# A helical minibinder against 24-sterol C-methyltransferase

The surface that the binder covers on 24-sterol C-methyltransferase is formed by helices and loops. It combines aromatic side chains, including two tryptophans, with arginines, a lysine and several acidic and polar residues. The binder is a helical protein of 91 residues.

Target sequence, possibly a single domain of the enzyme: MLEMHLTCPNCKKTFVIYDWQLWRDSEENESFQCPCCHTAPDEEACYRLKDGFLELCDVDRHWNHDKESAPLPPEKQSWHIEVKPG

Starting binder: SQLKLLMKYFIKMQADVYDEMIKNGASEDILKESLEKLKKAEELKNSNFTVKDVLKVLIDYIDFLKNADLGDYGEYYLHDFYPMKNFVEQQ

In silico complex, binder last:
């Protein structure tokens, strides 16, 4: 499964966000708050991060997971997603 | 811990499904069973639970949703519960 790794600009610590935190998150930005200092991205960024990340997760599930989100055997997996700074 | 955070979201999502069941006129038997499972999850979150305990209540809830035959909104919620189950299975 895909993971989103965010580095807080205030405390410089990295934390992980999983898709199961976001599918039904009706609370604004709670999942994106730094666990150490509670700094969060602006609402526009959080909205775009949520939508974009969940679309990537859906594509990854289509390629590499069965209908119940379990990983396929390695030999049956296809494209793998990695997003890196350029 | 990540499992404790997951239980928080699991309970919240169950409550959201319950509200949707009311809006869609689900039977009294379905509503009662939904609340029983929500109560069980809340009790588990407040205990010294294990990974196996969490997986068991997740599987039980997913099976409940599959058997309740709730139509489109049921399938939409199942899509969101499956990633939780997959995460717990990898713990």
């Amino acid at each position: 499964m895909l993971e989103m790794h965010l580095t807080c600009p205030n405390c410089k610590k990295t934390f992980v966000i999983y898709d199961w935190q976001l599918w039904r998150d009706s609370e604004e930005n709670e999942s994106f708050q730094c666990p150490c200092c509670h700094t969060a991205p602006d609402e526009e960024a959080c909205y775009r991060l949520k939508d974009g990340f969940l679309e990537l997760c859906d594509v990854d599930r289509h390629w590499n997971h069965d209908k119940e989100s379990a990983p396929l055997p390695p030999e049956k997996q296809s494209w793998h997603i990695e997003v890196k700074p350029g | 811990s990540q499992l404790k955070l997951l239980m928080k979201y699991f309970i919240k999502m169950q409550a959201d499904v319950y509200d949707e069941m009311i809006k869609n006129g689900a039977s009294e038997d379905i509503l009662k069973e939904s609340l029983e499972k929500l109560k069980k999850a809340e009790e588990l979150k407040n205990s010294n639970f294990t990974v196996k305990d969490v997986l068991k209540v997740l599987i039980d809830y997913i099976d409940f949703l599959k058997n309740a035959d709730l139509g489109d909104y049921g399938e939409y919620y199942l899509h969101d519960f499956y990633p939780m189950k997959n995460f717990v299975e990898q713990q």

All structures and outcomes here are a model's predictions, plausible but untested by experiment.

At the start, binder helices 1 and 4 meet target W20, W23, R24, R61 and their neighbors. Each round mutates the reference, meaning the best design so far, and is judged against it. Mutations always refer to the binder.

## Round 1: Y9→F + H79→F

Binder Y9, in helix 1, packs on target W20 and Q21 and hydrogen-bonds to S31. Binder H79, in helix 4, lies against target W23 and R61, with hydrogen bonds to R61. The double mutation is predicted to be neutral, and the reference stays. F9 retains only Q21, while F79 keeps the packing and backbone hydrogen bond with R61. The lost polar contacts seem dispensable in this design.

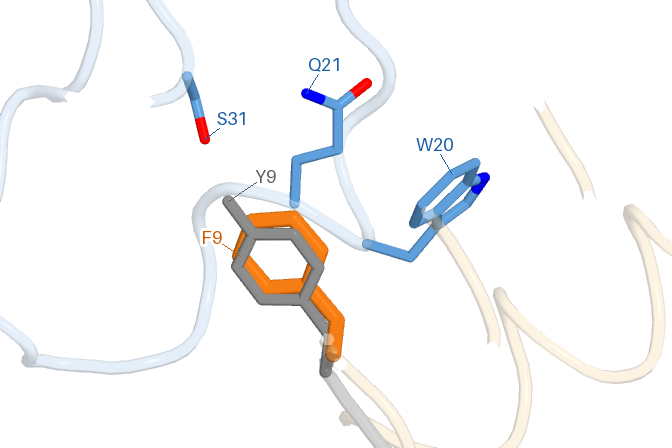
Y9→F near target W20, Q21 and S31, with the old side chain gray, the new one orange and target residues blue. Each close-up shows one of several predicted models, with close polar atoms joined by dashes; only those that persist from model to model count as bonds in the text.

## Round 2: P83→A + M84→H

In helix 4, binder P83 rests on target R61, and binder M84 on target W20. Predicted affinity falls. A83 touches target W23 instead, H84 still meets W20, and binder K66 loses its salt bridge to target E68. Either the loss of proline's shape or a more polar neighbor for tryptophan could be responsible.

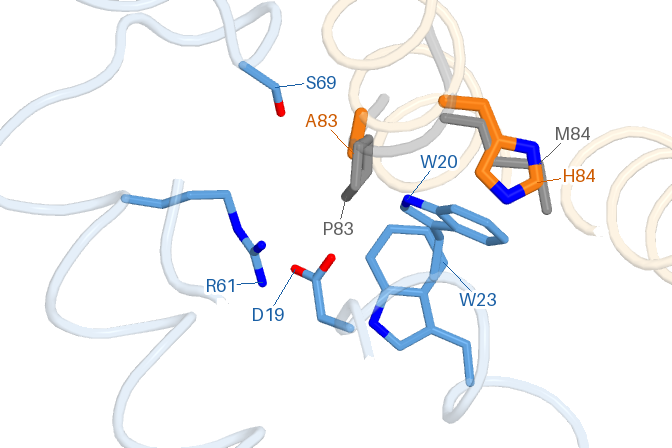
P83→A + M84→H with target D19, W20, W23, R61 and S69.

## Round 3: H79→D

Binder H79, with its contacts to target W23 and R61, now changes alone. The calculation shows no real preference, so histidine stays. D79 merely grazes target K67 and forms no salt bridge with R61. The starting design apparently depends little on this histidine.

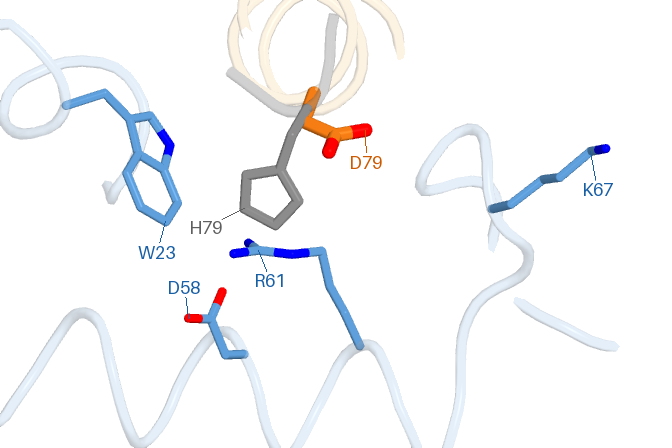
H79→D with target W23, D58, R61 and K67.

## Round 4: Y76→W + Q90→P

Binder Y76 packs against target R24, and binder Q90 just brushes target P71. Both sit in helix 4. The pair is disfavored by the calculation. Neither new residue holds a steady contact, although binder N86 gains contacts with target E68 and A70. The larger ring may fit poorly beside the arginine, or proline may disturb the end of the helix.

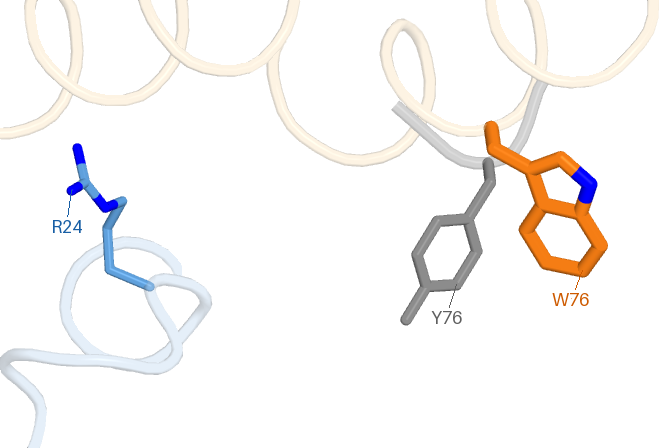
Y76→W beside target R24.

## Round 5: L6→V + D29→S

Binder L6, in helix 1, packs on target W20, while D29, in helix 2, has no lasting contact with the target. Predicted affinity rises, and this design becomes the reference. V6 still meets W20, and S29 stays clear of the interface. Binder V17 now packs on target R24, binder E20 forms a salt bridge with it, and binder Y82 reaches target K67. A smaller residue at position 6 may let helix 1 settle closer, but neither mutation is tested alone.

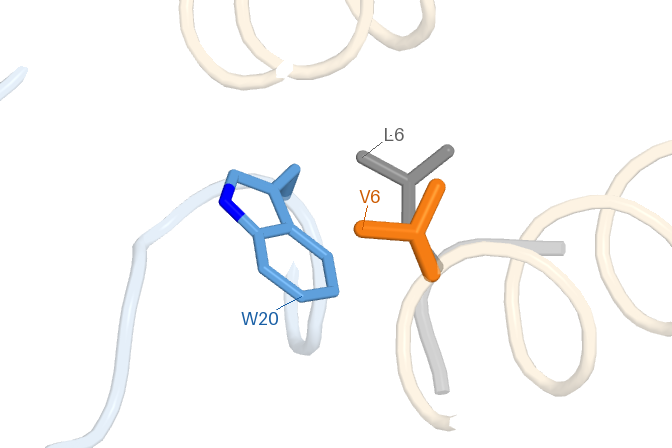
L6→V beside target W20.

## Round 6: V6→F

Binder V6, which lies on target W20, becomes aromatic. The change is predicted to be deleterious. F6 still touches W20, and binder P83 and M84 gain contact with target W23, but binder M13, V17 and E20 all lose target R24. Extra bulk near one end of helix 1 probably displaces the rest of it.

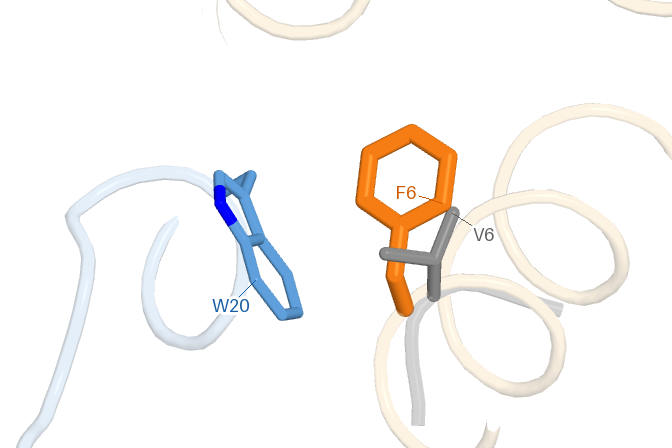
V6→F beside target W20.

## Round 7: H79→N

In the current reference, binder H79 packs on target W23 and R61 and hydrogen-bonds to both D58 and R61. Predicted affinity falls sharply. N79 only skims target K67, and binder D16, V17 and E20 let go of target R24. Since aspartate was tolerated in the starting design, the histidine may matter more in this arrangement, where it also reaches D58.

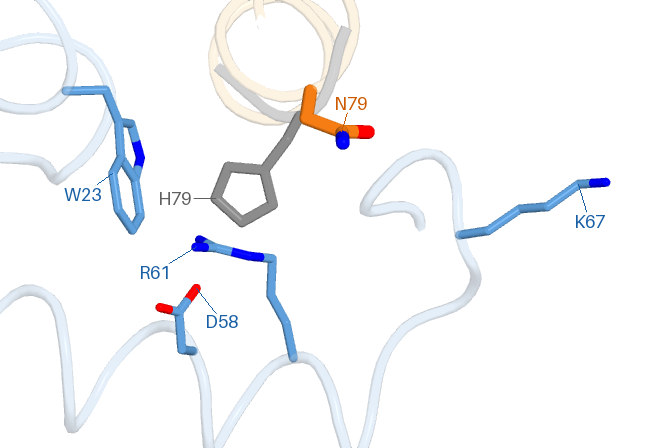
H79→N with target W23, D58, R61 and K67.

## Round 8: Y82→I

Binder Y82, in helix 4, lies against target loop residues K67 and E68. The calculation strongly disfavors isoleucine. The model gives no reliable placement of the binder, so new contacts cannot be read. A broad ring may cover the aliphatic parts of these charged side chains better than a short, branched group can.

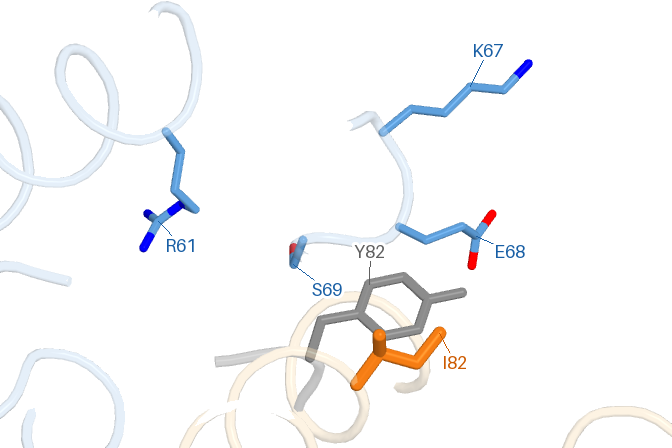
Y82→I with target R61, K67, E68 and S69.

## Round 9: V6→F + Y9→N

Binder V6 and Y9 both touch target W20, and Y9 also engages Q21 and S31. Together the mutations are predicted to be highly deleterious. Both new residues meet W20, but N9 loses Q21 and S31. Helix 1 changes partners: binder K8 leaves target E30, and binder M13 moves from target R24 to W23. F6 is already unfavorable alone, and removing the ring at position 9 probably adds to the cost.

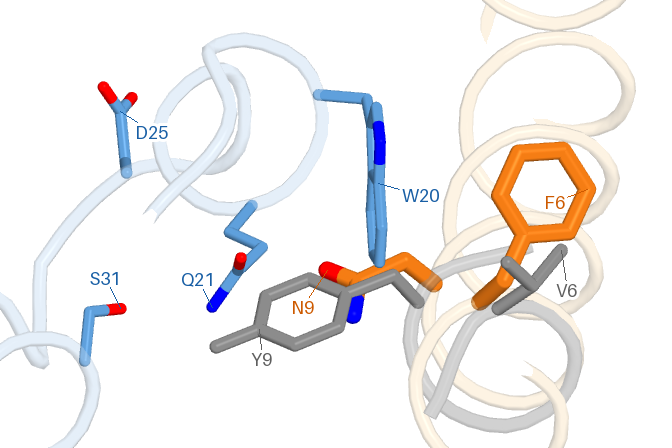
V6→F + Y9→N with target W20, Q21, D25 and S31.

## Round 10: E20→R

Binder E20, in helix 1, forms a salt bridge with target R24. Reversing its charge brings a large fall in predicted affinity. The new arginine pairs with target D25, while binder V17 loses target R24 and binder Y9 loses target W20. The replacement salt bridge seems poor compensation for putting a positive charge near R24.

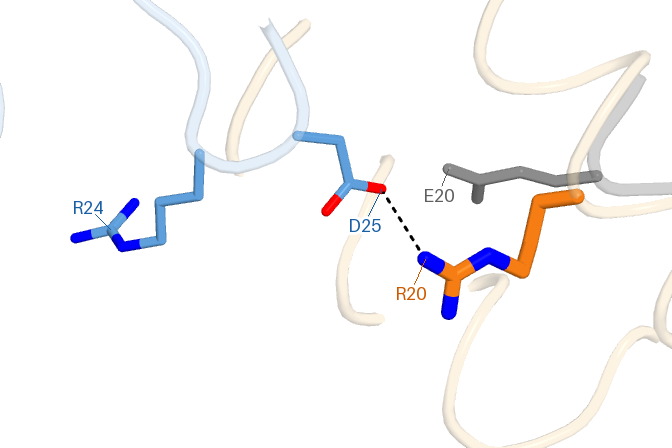
E20→R with target R24 and D25.

## Round 11: L5→V

Binder L5, in helix 1, packs against target W20. Valine is heavily disfavored by the calculation. It still touches W20, but binder V17 loses target R24, and binder H79 loses its packing and backbone hydrogen bond with target R61. Leucine's reach may help position the whole binder, so a substitution accepted at position 6 need not suit its neighbor.

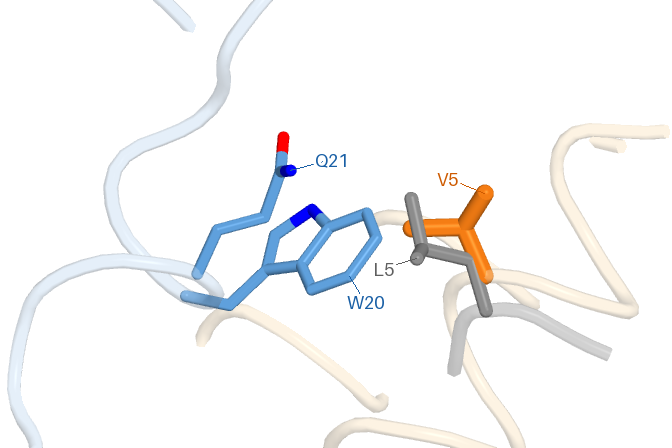
L5→V with target W20 and Q21.

## Round 12: L35→K

Binder L35 sits in helix 2 and makes no steady contact with the target. The mutation is predicted to be beneficial, and K35 joins V6 and S29 in the reference. The lysine also stays off the target, so the contacts do not explain the gain. An effect on the binder's own fold or charge is possible.

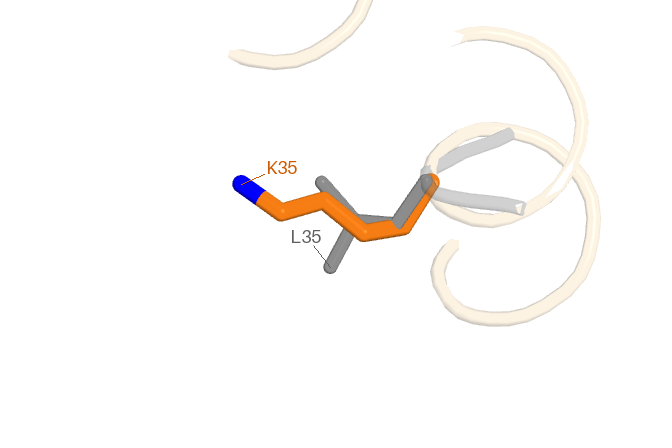
L35→K, with no target residue near enough to be drawn.

## Round 13: P83→L

Binder P83 now nestles against target D19, R61 and S69. With leucine, predicted affinity falls steeply. L83 keeps D19 and R61 but loses S69. Binder M13, D16 and Y77 pick up target W23, while M13, D16 and V17 lose target R24. The compact proline ring probably sets a fit that a longer side chain upsets.

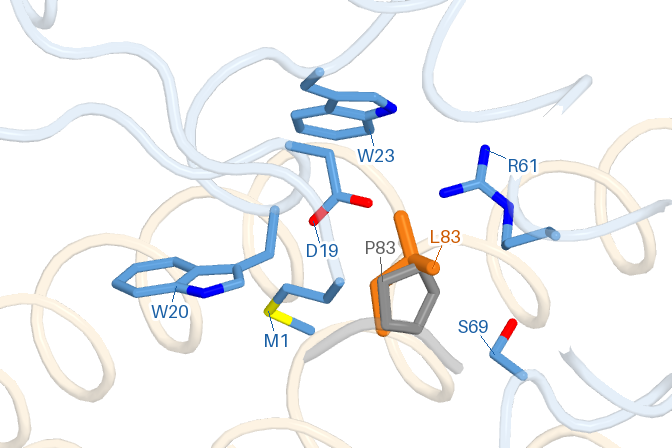
P83→L with target M1, D19, W20, W23, R61 and S69.

## Round 14: Y82→E + P83→K

Binder Y82 covers target K67 and E68, and binder P83 touches target D19, R61 and S69. The charged pair is predicted to be severely deleterious. No dependable model of the complex emerges. Although opposite charges are available on the target, flexible side chains may be unable to replace the packing of the two rings.

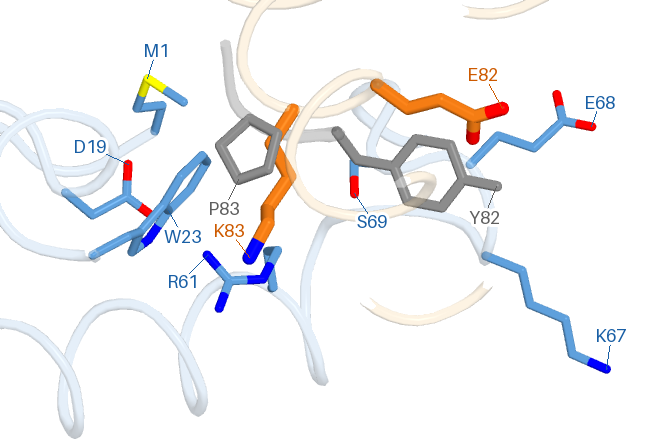
Y82→E + P83→K with target M1, D19, W23, R61, K67, E68 and S69.

## Round 15: D16→N

Binder D16, in helix 1, makes a salt bridge with target R24. Its uncharged counterpart is strongly disfavored by the calculation. N16 has only glancing contact with target W23 and D25. Binder V17 and E20 also lose R24, and binder H79 loses W23. Because size hardly changes, the negative charge is probably what matters.

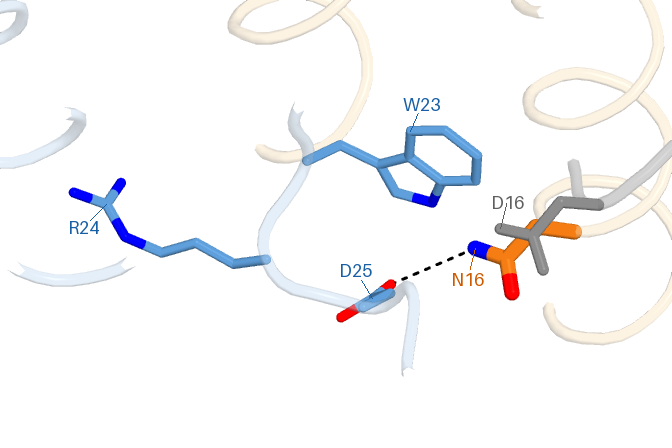
D16→N with target W23, R24 and D25.

## Round 16: D16→Q + H79→T

These mutations replace binder D16, paired with target R24, and binder H79, which contacts target W23, D58 and R61. Predicted affinity falls by a wide margin. Q16 hydrogen-bonds to R24, but T79 holds no steady contact. Binder V17 and Y77 lose R24, and binder K12 loses target D25. A neutral hydrogen bond may be a poor substitute for the salt bridge, though the two mutations cannot be separated.

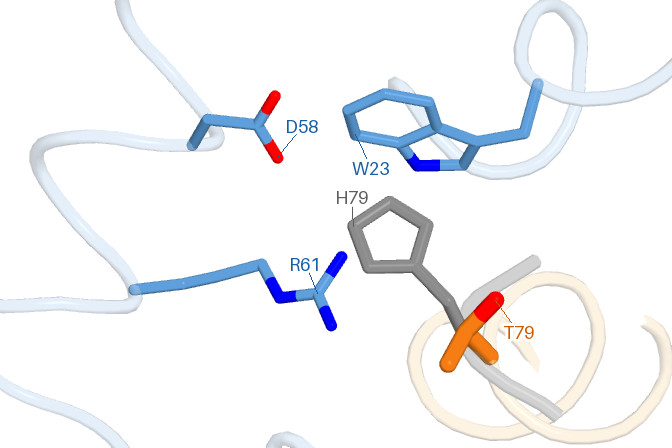
H79→T with target W23, D58 and R61.

## Round 17: Y82→R + P83→A

Binder Y82 and P83 again change together, from rings that cover target K67 and E68, and D19, R61 and S69, respectively. The calculation disfavors the result by a large amount. R82 gains a salt bridge with E68 but loses K67, and A83 shifts to target W23. Binder K12 loses target D25, and binder V17 and E20 lose target R24. One new ion pair apparently cannot offset the wider rearrangement.

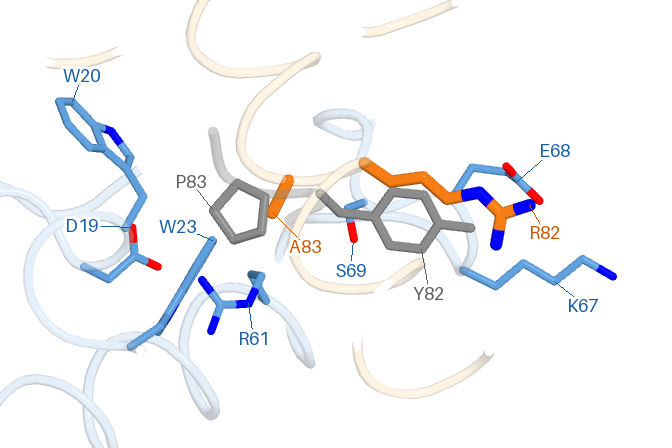
Y82→R + P83→A with target D19, W20, W23, R61, K67, E68 and S69.

## Round 18: K12→R

Binder K12, in helix 1, forms salt bridges with target D25 and E30. This conservative change is predicted to be very deleterious. R12 keeps both bridges, and the only contact lost is between binder Y82 and target K67. The contacts leave the size of the effect unexplained.

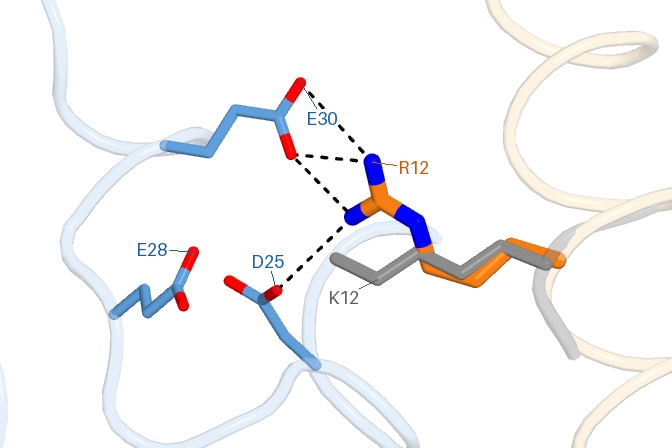
K12→R with target D25, E28 and E30.

## Round 19: Y9→R + H79→N

Binder Y9 engages target W20, Q21 and S31, while binder H79 engages target W23, D58 and R61. Predicted affinity falls substantially. R9 keeps the packing and trades S31 for a hydrogen bond to the Q21 backbone, but N79 has no stable partner. Binder K8 loses target E30, and binder M13 and D16 lose target R24. N79 alone is very costly in round 7, so the share of R9 is uncertain.

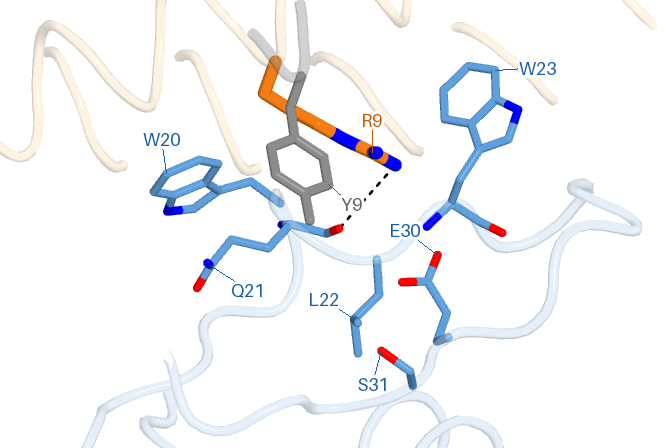
Y9→R with target W20, Q21, L22, W23, E30 and S31.

## The final design

The best design is the reference from round 12, carrying L6→V + D29→S + L35→K. It is strongly favored over the starting binder by the calculation, and its interface is modelled with confidence.

Final binder: SQLKLVMKYFIKMQADVYDEMIKNGASESILKESKEKLKKAEELKNSNFTVKDVLKVLIDYIDFLKNADLGDYGEYYLHDFYPMKNFVEQQ

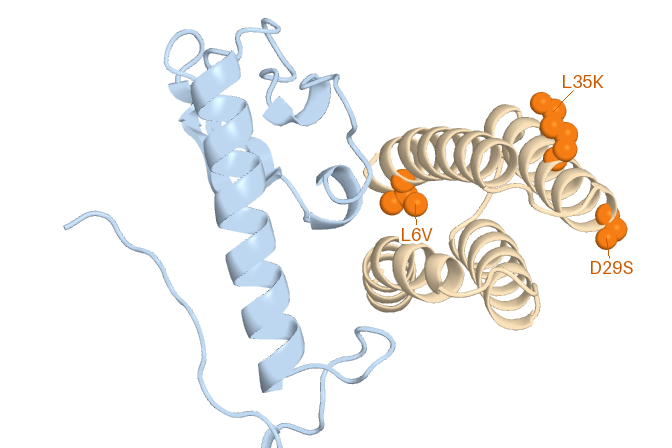
The final complex, with the target pale blue, the binder pale orange and side chains that differ from the start as orange spheres.

## What this target wants from a binder

The predictions favor a nonpolar surface around target W20, supplied by binder L5, V6, Y9, M84 and F87. Size matters, with leucine preferred to valine at position 5 and valine to phenylalanine at position 6. An aromatic ring at position 9 looks suitable, although it is never changed alone.

Target R24 appears to be the main polar anchor. Binder D16, E20 and D80 pair with its charge, while M13, V17 and Y77 pack against it, and many disfavored designs lose part of this cluster. Nearby, binder K8 and K12 meet the target's acidic residues, with lysine preferred to arginine at position 12.

On helix 4, the predictions for the improved designs favor histidine at 79 against target W23, D58 and R61, tyrosine at 82 against K67 and E68, and proline at 83 against D19, R61 and S69. Away from the interface, they favor keeping binder S29 and K35, for reasons that remain unclear.

The calculations argue against neutralizing or reversing the acids that face target R24, adding bulk at binder positions 6 or 83, and trading the fitted rings of helix 4 for charged side chains, even where a new salt bridge forms.